Scientist: The target is a TIGR04076 family protein from Bacillota: METEKCYDVKITILKKLKVEDIHKDYAKDNIPVICAKGQEGDEYISKNCEMPDKFCAGAWEGLKSKVALLASGGNSPYVKQDGTAIHSCNDGLHPVIYKLERIEA

The starting nanobody, numbered sequentially, is: QVQLQESGGGLVQPGGSLRLSCAASGLTDSILAMGWFRQAPGKEREFVAMIRTGSGKTDYADSVKGRFTISRDNGKNTVYLQMDSLKPEDTAVYYCAARVFIDVNPRKIKLIFSWGQGTQVTVSS

In silico complex, binder last:
């Protein structure tokens, strides 16, 4: 049966990480040691599996399959709470940890 | 694109058993769940069973609980439907289904079903 549910998903910047040893060894000059985009606690809503306005396109590319998982009603196999997933962006020099939460309305 | 190939249908007497198989190929990393729907003549297609690829959680229609078992092959994109204690009312075309995501554009994805061609199951004396 085609009872398609496509839940909205909230995306929160949970933590910005420093990887100072890696950054020192490999980053070019001018590359910041911590991500400059957004701040911890900033929230975005993905509606109908669409990238939120003003959201980082690079982060979206890494997160969109996990948004799809939650939007379909699925749950992370690694996280305690149903409807929540924890993932990072793809950047290895100043990684950002995101919390994804299905909005059940 | 995801392609689904069913097999295992046939004719069986009431009380008998059949095992259906469905192999997925193509962009299988986009699959969120796989399962089975069925359609009897003159009726709407109805949900039978589904297994989620990440968690392995299963879900069944009430009419088949305790008689049908969905499972997934380790390391492969193949799902199985073991059908035991078959009844005449289980007679239908069984369709493999996959819940998949597709890229619509760089900013948007969409959730759809991909469908197999169907395999006939007939439960009759």
């Amino acid at each position: 049966m085609e009872t398609e549910k496509c839940y909205d998903v909230k995306i929160t910047i949970l933590k910005k990480l420093k990887v100072e040893d890696i950054h020192k060894d490999y980053a070019k000059d001018n590359i910041p040691v911590i991500c400059a985009k957004g701040q911890e606690g900033d929230e975005y809503i993905s509606k109908n599996c669409e990238m939120p306005d003003k959201f980082c396109a690079g982060a979206w590319e890494g997160l969109k399959s996990k948004v799809a998982l939650l939007a379909s009603g699925g749950n992370s196999p690694y996280v305690k709470q149903d409807g929540t997933a924890i993932h990072s962006c793809n950047d290895g020099l100043h990684p950002v940890i995101y919390k994804l939460e299905r909005i059940e309305a | 694109q995801v392609q689904l190939q069913e097999s295992g249908g046939g004719l069986v007497q009431p009380g008998g058993s059949l095992r259906l198989s469905c192999a997925a190929s193509g962009l299988t990393d986009s699959i969120l769940a796989m399962g089975w729907f069925r359609q009897a003549p003159g009726k709407e297609r109805e949900f039978v069973a589904m297994i989620r690829t990440g968690s392995g959680k299963t879900d069944y229609a009430d009419s088949v609980k305790g008689r049908f078992t969905i499972s997934r092959d380790n390391g492969k994109n193949t799902v199985y439907l073991q059908m035991d204690s078959l009844k005449p009312e289980d007679t239908a075309v069984y369709y493999c289904a996959a819940r998949v995501f597709i890229d619509v554009n760089p900013r948007k994805i969409k959730l759809i079903f991909s469908w197999g061609q169907g395999t006939q199951v007939t439960v009759s004396s």

Colleague: All structures and binding effects here are predicted, not measured.

Scientist: What happens with the binder swaps L to Q at position 32, R to E at 107 and K to T at 108?

Colleague: Predicted affinity decreases sharply, and no reliable pose emerges. Originally, L32 in CDR1 touches target A68 and L69, while in CDR3, R107 pairs with target D53 and K108 lies against E50. Removing positive charge beside those acids may hurt.

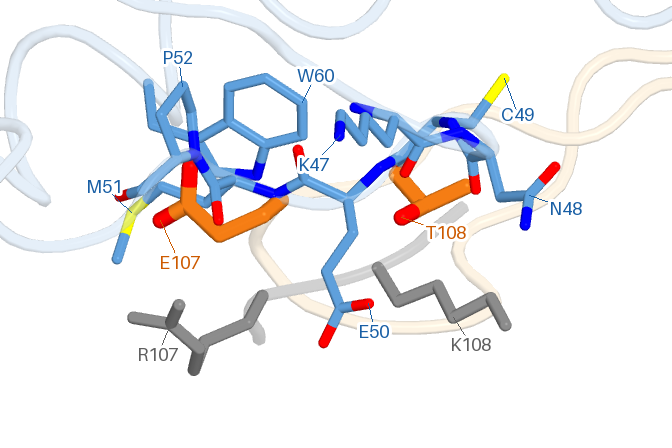
R to E at 107 and K to T at 108, overlaid on the earlier pose near target E50 and M51, with old side chains gray, new ones orange and target residues blue. These views use one predicted model apiece and draw its polar contacts as dashes; a bond that most other predictions lack is treated as absent in the text.

Scientist: And L to I at 32, G to P at 54, D to N at 103?

Colleague: This variant is expected to be a much weaker binder, with no dependable placement. Asparagine cannot keep D103's salt bridge to target K64, and proline may strain CDR2 near target P77.

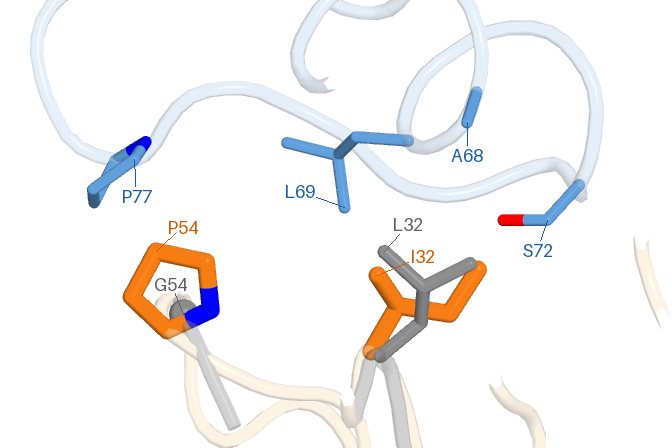
L to I at 32 and G to P at 54, with target A68, L69 and P77.

Scientist: Within CDR3, what about R to L at 99, P to S at 106 and F to D at 113?

Colleague: Predicted affinity falls steeply, leaving the pose uncertain. The old residues only graze target E4, K5 and W60, so lost contacts explain little.

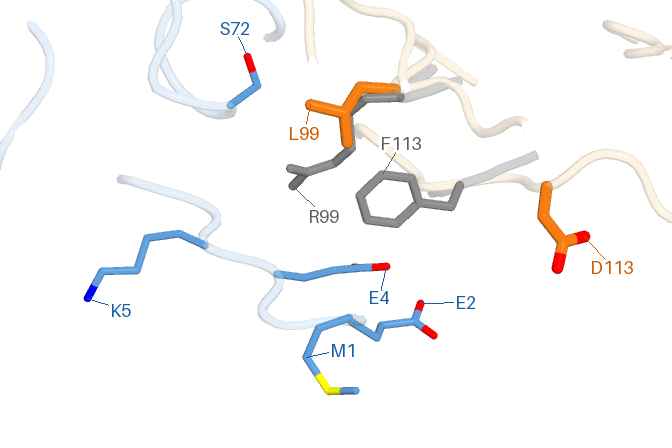
R to L at 99 and F to D at 113, overlaid on the earlier pose near target E4 and K5.

Scientist: Next, L to I at 32, S to N at 55 and L to Y at 111?

Colleague: Much weaker binding is expected, without a trustworthy pose. L111 in CDR3 nestles among target C6, C49, A68, A71 and S72, where tyrosine may be too bulky.

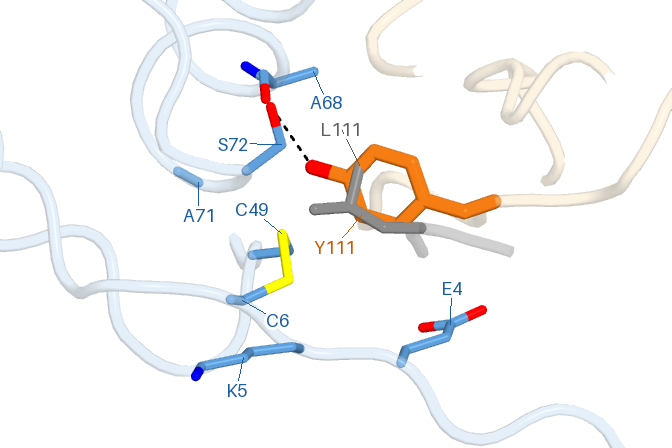
L to Y at 111, with target C6, C49 and A71.

Scientist: How about S to T at 30, R to W at 52 and F to Y at 101?

Colleague: Predicted affinity increases, making this the incumbent. In CDR2, W52 keeps arginine's contacts with target G73 and G74 and adds L69 and S72; a broad ring plausibly suits the exposed glycine backbone. Y101 stays against target S65 and A68, and T30 makes no lasting contact. No swap can be credited alone.

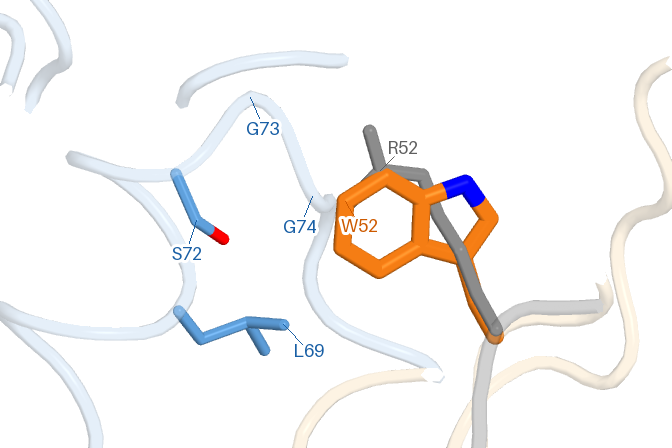
R to W at 52, with target L69, S72, G73 and G74.

Scientist: From there, G to V at 54, S to G at 55 and L to R at 111?

Colleague: A far weaker binder is expected, with no convincing placement. Arginine brings charge to L111's largely nonpolar site, a plausible cost, though the other swaps also alter CDR2 beside target P77.

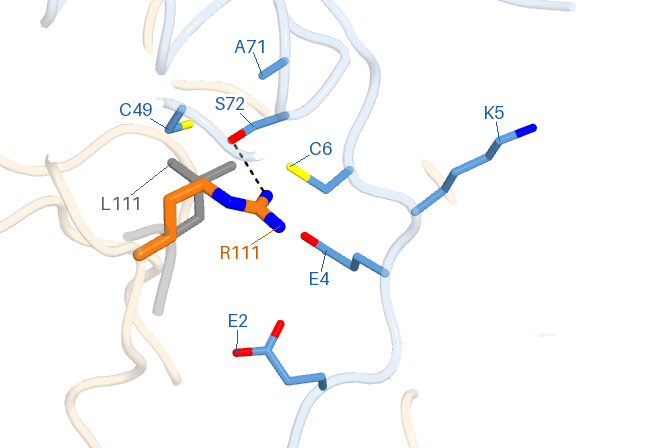
L to R at 111, with target C6, C49 and A71.

Scientist: And S to G at 55, Y to L at 101, L to M at 111?

Colleague: Predicted affinity is essentially unchanged, so the incumbent stays. L101 still covers target S65 and A68, but M111 retains only C6 and S72, and G55 loosens from P77. New hydrogen bonds from binder W52 to target S72 may compensate.

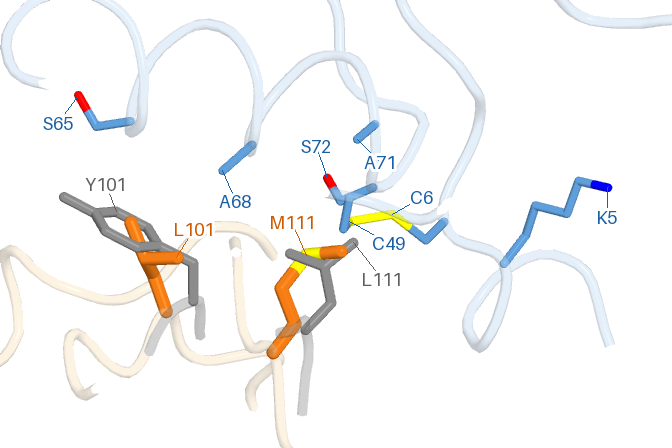
L to M at 111 and Y to L at 101, with target C6, S65, A68 and S72.

Scientist: What about L to I at 32, D to Y at 103 and K to H at 110?

Colleague: Predicted affinity decreases greatly. I32 keeps leucine's partners, Y103 rests against target K64 without the salt bridge, and position 110 stays uninvolved. These modest contact changes don't explain so large a drop.

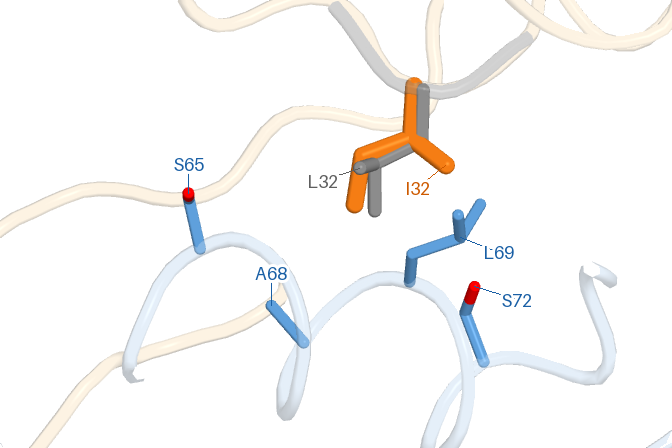
L to I at 32, with target A68 and L69.

Scientist: Take R to T at 99, D to M at 103 and I to H at 109.

Colleague: That is expected to bind far more weakly, and its pose is unresolved. In the incumbent, I109 in CDR3 forms a backbone hydrogen bond with target C49 and fits against C49, K64 and A68. A polar ring may fit poorly there.

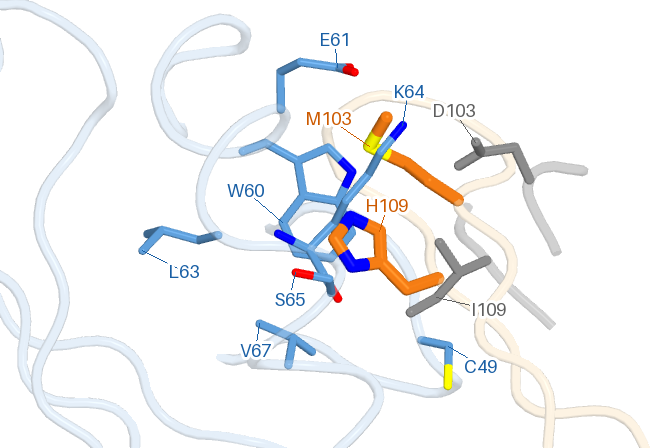
I to H at 109 and D to M at 103, overlaid on the earlier pose near target C49 and K64.

Scientist: And G to A at 54, I to T at 112, F to Y at 113?

Colleague: This is expected to be a stronger binder and becomes the incumbent. A54 settles against target P77, which glycine only brushed. Y113 keeps target T3, hydrogen-bonds to its backbone and reaches E4, while binder R99 gains a bond to target K5's backbone. T112 has no stable partner. The added contacts probably help together.

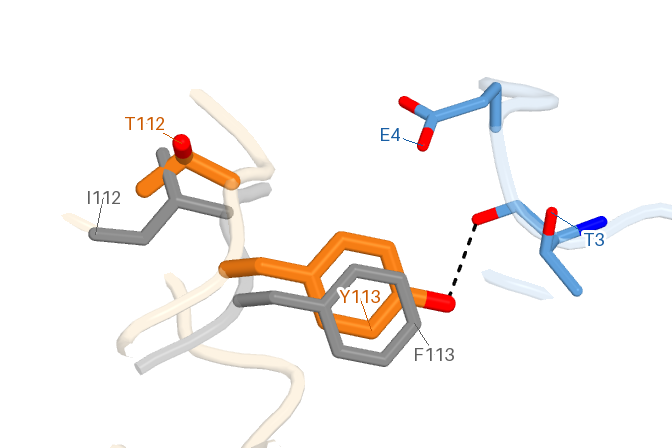
F to Y at 113 and I to T at 112, with target T3 and E4.

Scientist: Building on that, D to V at 103, V to L at 104 and N to T at 105?

Colleague: Predicted affinity holds about level, and the incumbent remains. V103 only skims target K64, suggesting the salt bridge is dispensable here, perhaps offset by binder P106's new backbone bond to target W60. Positions 104 and 105 stay clear of the target.

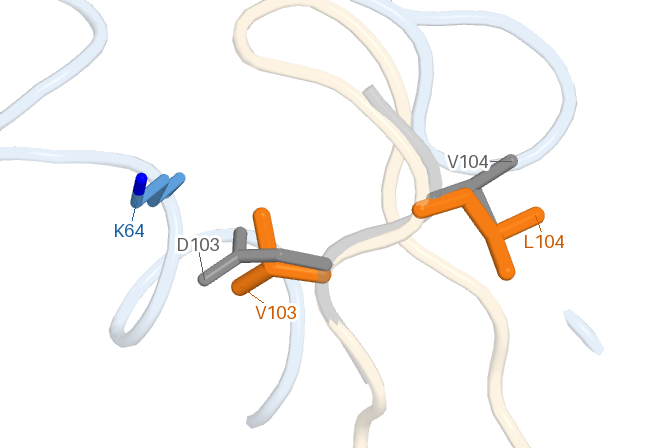
D to V at 103 and V to L at 104, with target K64.

Scientist: What of W to F at 52, and Y to F at both 101 and 113?

Colleague: Predicted affinity decreases. The smaller F52 keeps target G73 and G74 but gives up M1, L69 and S72. F113 loses T3 and its hydrogen bond, while F101 keeps its partners. That points toward 52 and 113 without separating them.

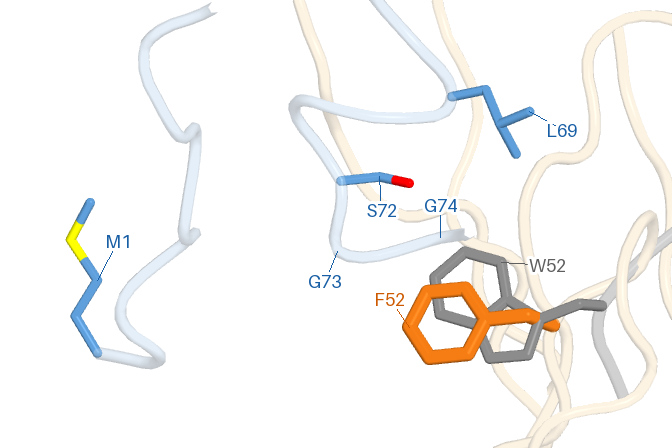
W to F at 52, with target M1, L69, S72, G73 and G74.

Scientist: And L to Y at 32, M to Y at 50, Y to Q at 101?

Colleague: The expectation is a much weaker binder, lacking a credible pose. L32 and Y101 normally cover the target helix around A68, so extra bulk at 32 or lost hydrophobicity at 101 could interfere. M50 in CDR2 scarcely reaches target M1.

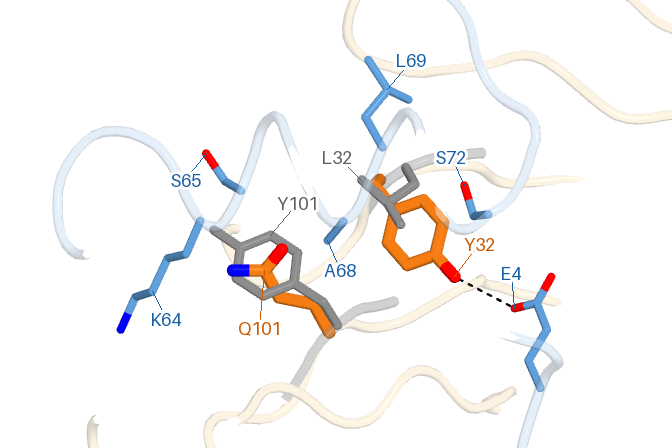
Y to Q at 101 and L to Y at 32, with target S65, A68 and L69.

Scientist: How do A to F at 54, R to L at 99 and Y to R at 113 fare?

Colleague: Predicted affinity barely moves, so the incumbent stands. F54 adds target L69 to P77. Positions 99 and 113 lose their hydrogen bonds to the target backbone, but L99 touches target E4 and R113 forms a salt bridge with it. Gains and losses seem to cancel.

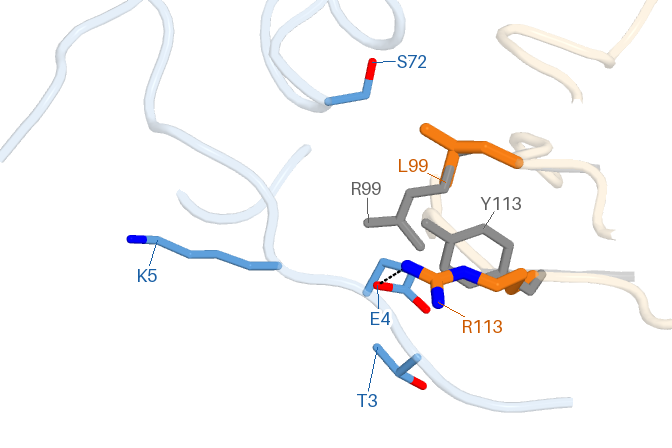
Y to R at 113 and R to L at 99, with target T3, E4 and K5.

Scientist: Then R to Y at 99, K to L at 108 and L to Y at 111?

Colleague: Predicted affinity drops heavily, with no reliable docking. Tyrosine at 111 is again a suspect for crowding, although R99's bond to target K5 and K108's charge beside target E50 are also at stake.

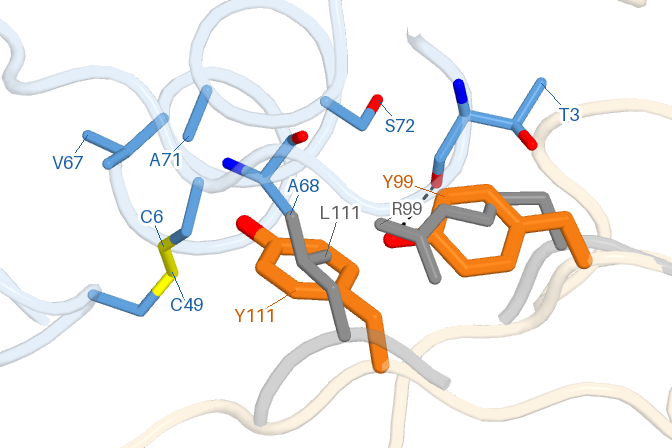
L to Y at 111 and R to Y at 99, with target C6, C49 and A71.

Scientist: What about S to R at 55, P to M at 106 and Y to I at 113?

Colleague: A weaker binder is expected. R55 gains a salt bridge with target D82 and a bond to S76's backbone, while M106, like proline, just grazes W60. But I113 loses target E4 and the hydrogen bond to T3, which may outweigh those gains.

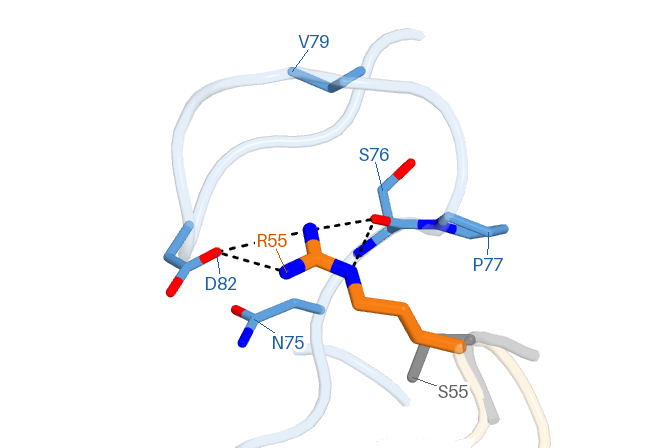
S to R at 55, with target S76 and D82.

Scientist: And M to L at 50, W to Q at 52, K to H at 108?

Colleague: Predicted affinity decreases substantially. Q52 hydrogen-bonds to the backbone of target G73 and N75 but loses M1, L69 and S72. H108 keeps target E50 and bonds to N48's backbone; L50 has no lasting contact. The new bonds apparently cannot replace tryptophan's broad surface, though the swaps aren't tested separately.

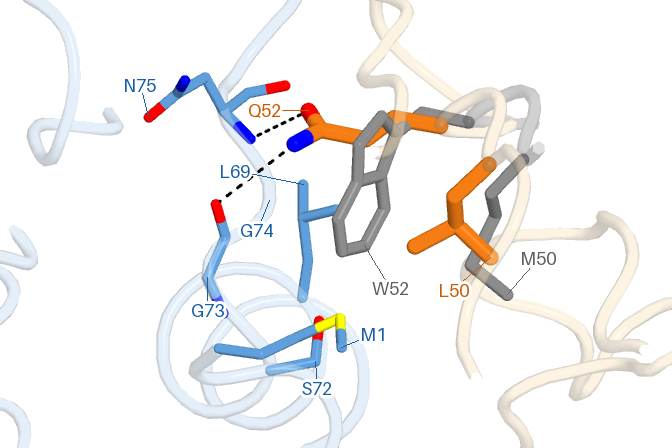
W to Q at 52 and M to L at 50, with target L69, G73 and N75.

Scientist: Which design comes out best?

Colleague: The incumbent carrying T30, W52, A54, Y101, T112 and Y113. It is expected to be a much stronger binder than the start, with moderate confidence in its interface: QVQLQESGGGLVQPGGSLRLSCAASGLTDTILAMGWFRQAPGKEREFVAMIWTASGKTDYADSVKGRFTISRDNGKNTVYLQMDSLKPEDTAVYYCAARVYIDVNPRKIKLTYSWGQGTQVTVSS

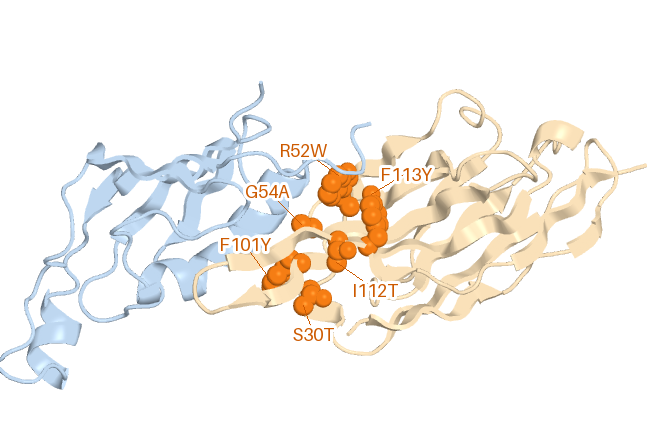
The final complex, with the target pale blue, the binder pale orange and changed side chains as orange spheres.

Scientist: So what does this target want?

Colleague: The predictions favor nonpolar coverage of its helix around A68, by binder L32, I109, L111 and a ring or leucine at 101. They favor tryptophan at 52 over target G73 and G74, and tyrosine at 113 beside target T3 and E4, where arginine also appears workable. Binder R107 and I109 fasten CDR3 to the backbone of target M51 and C49. Positions 54 and 103 allow some variety.

They argue against smaller side chains at 52, tyrosine or arginine at 111, and replacing L32, I109 or the positive residues at 107 and 108. Since swaps always come in groups, each preference remains an inference.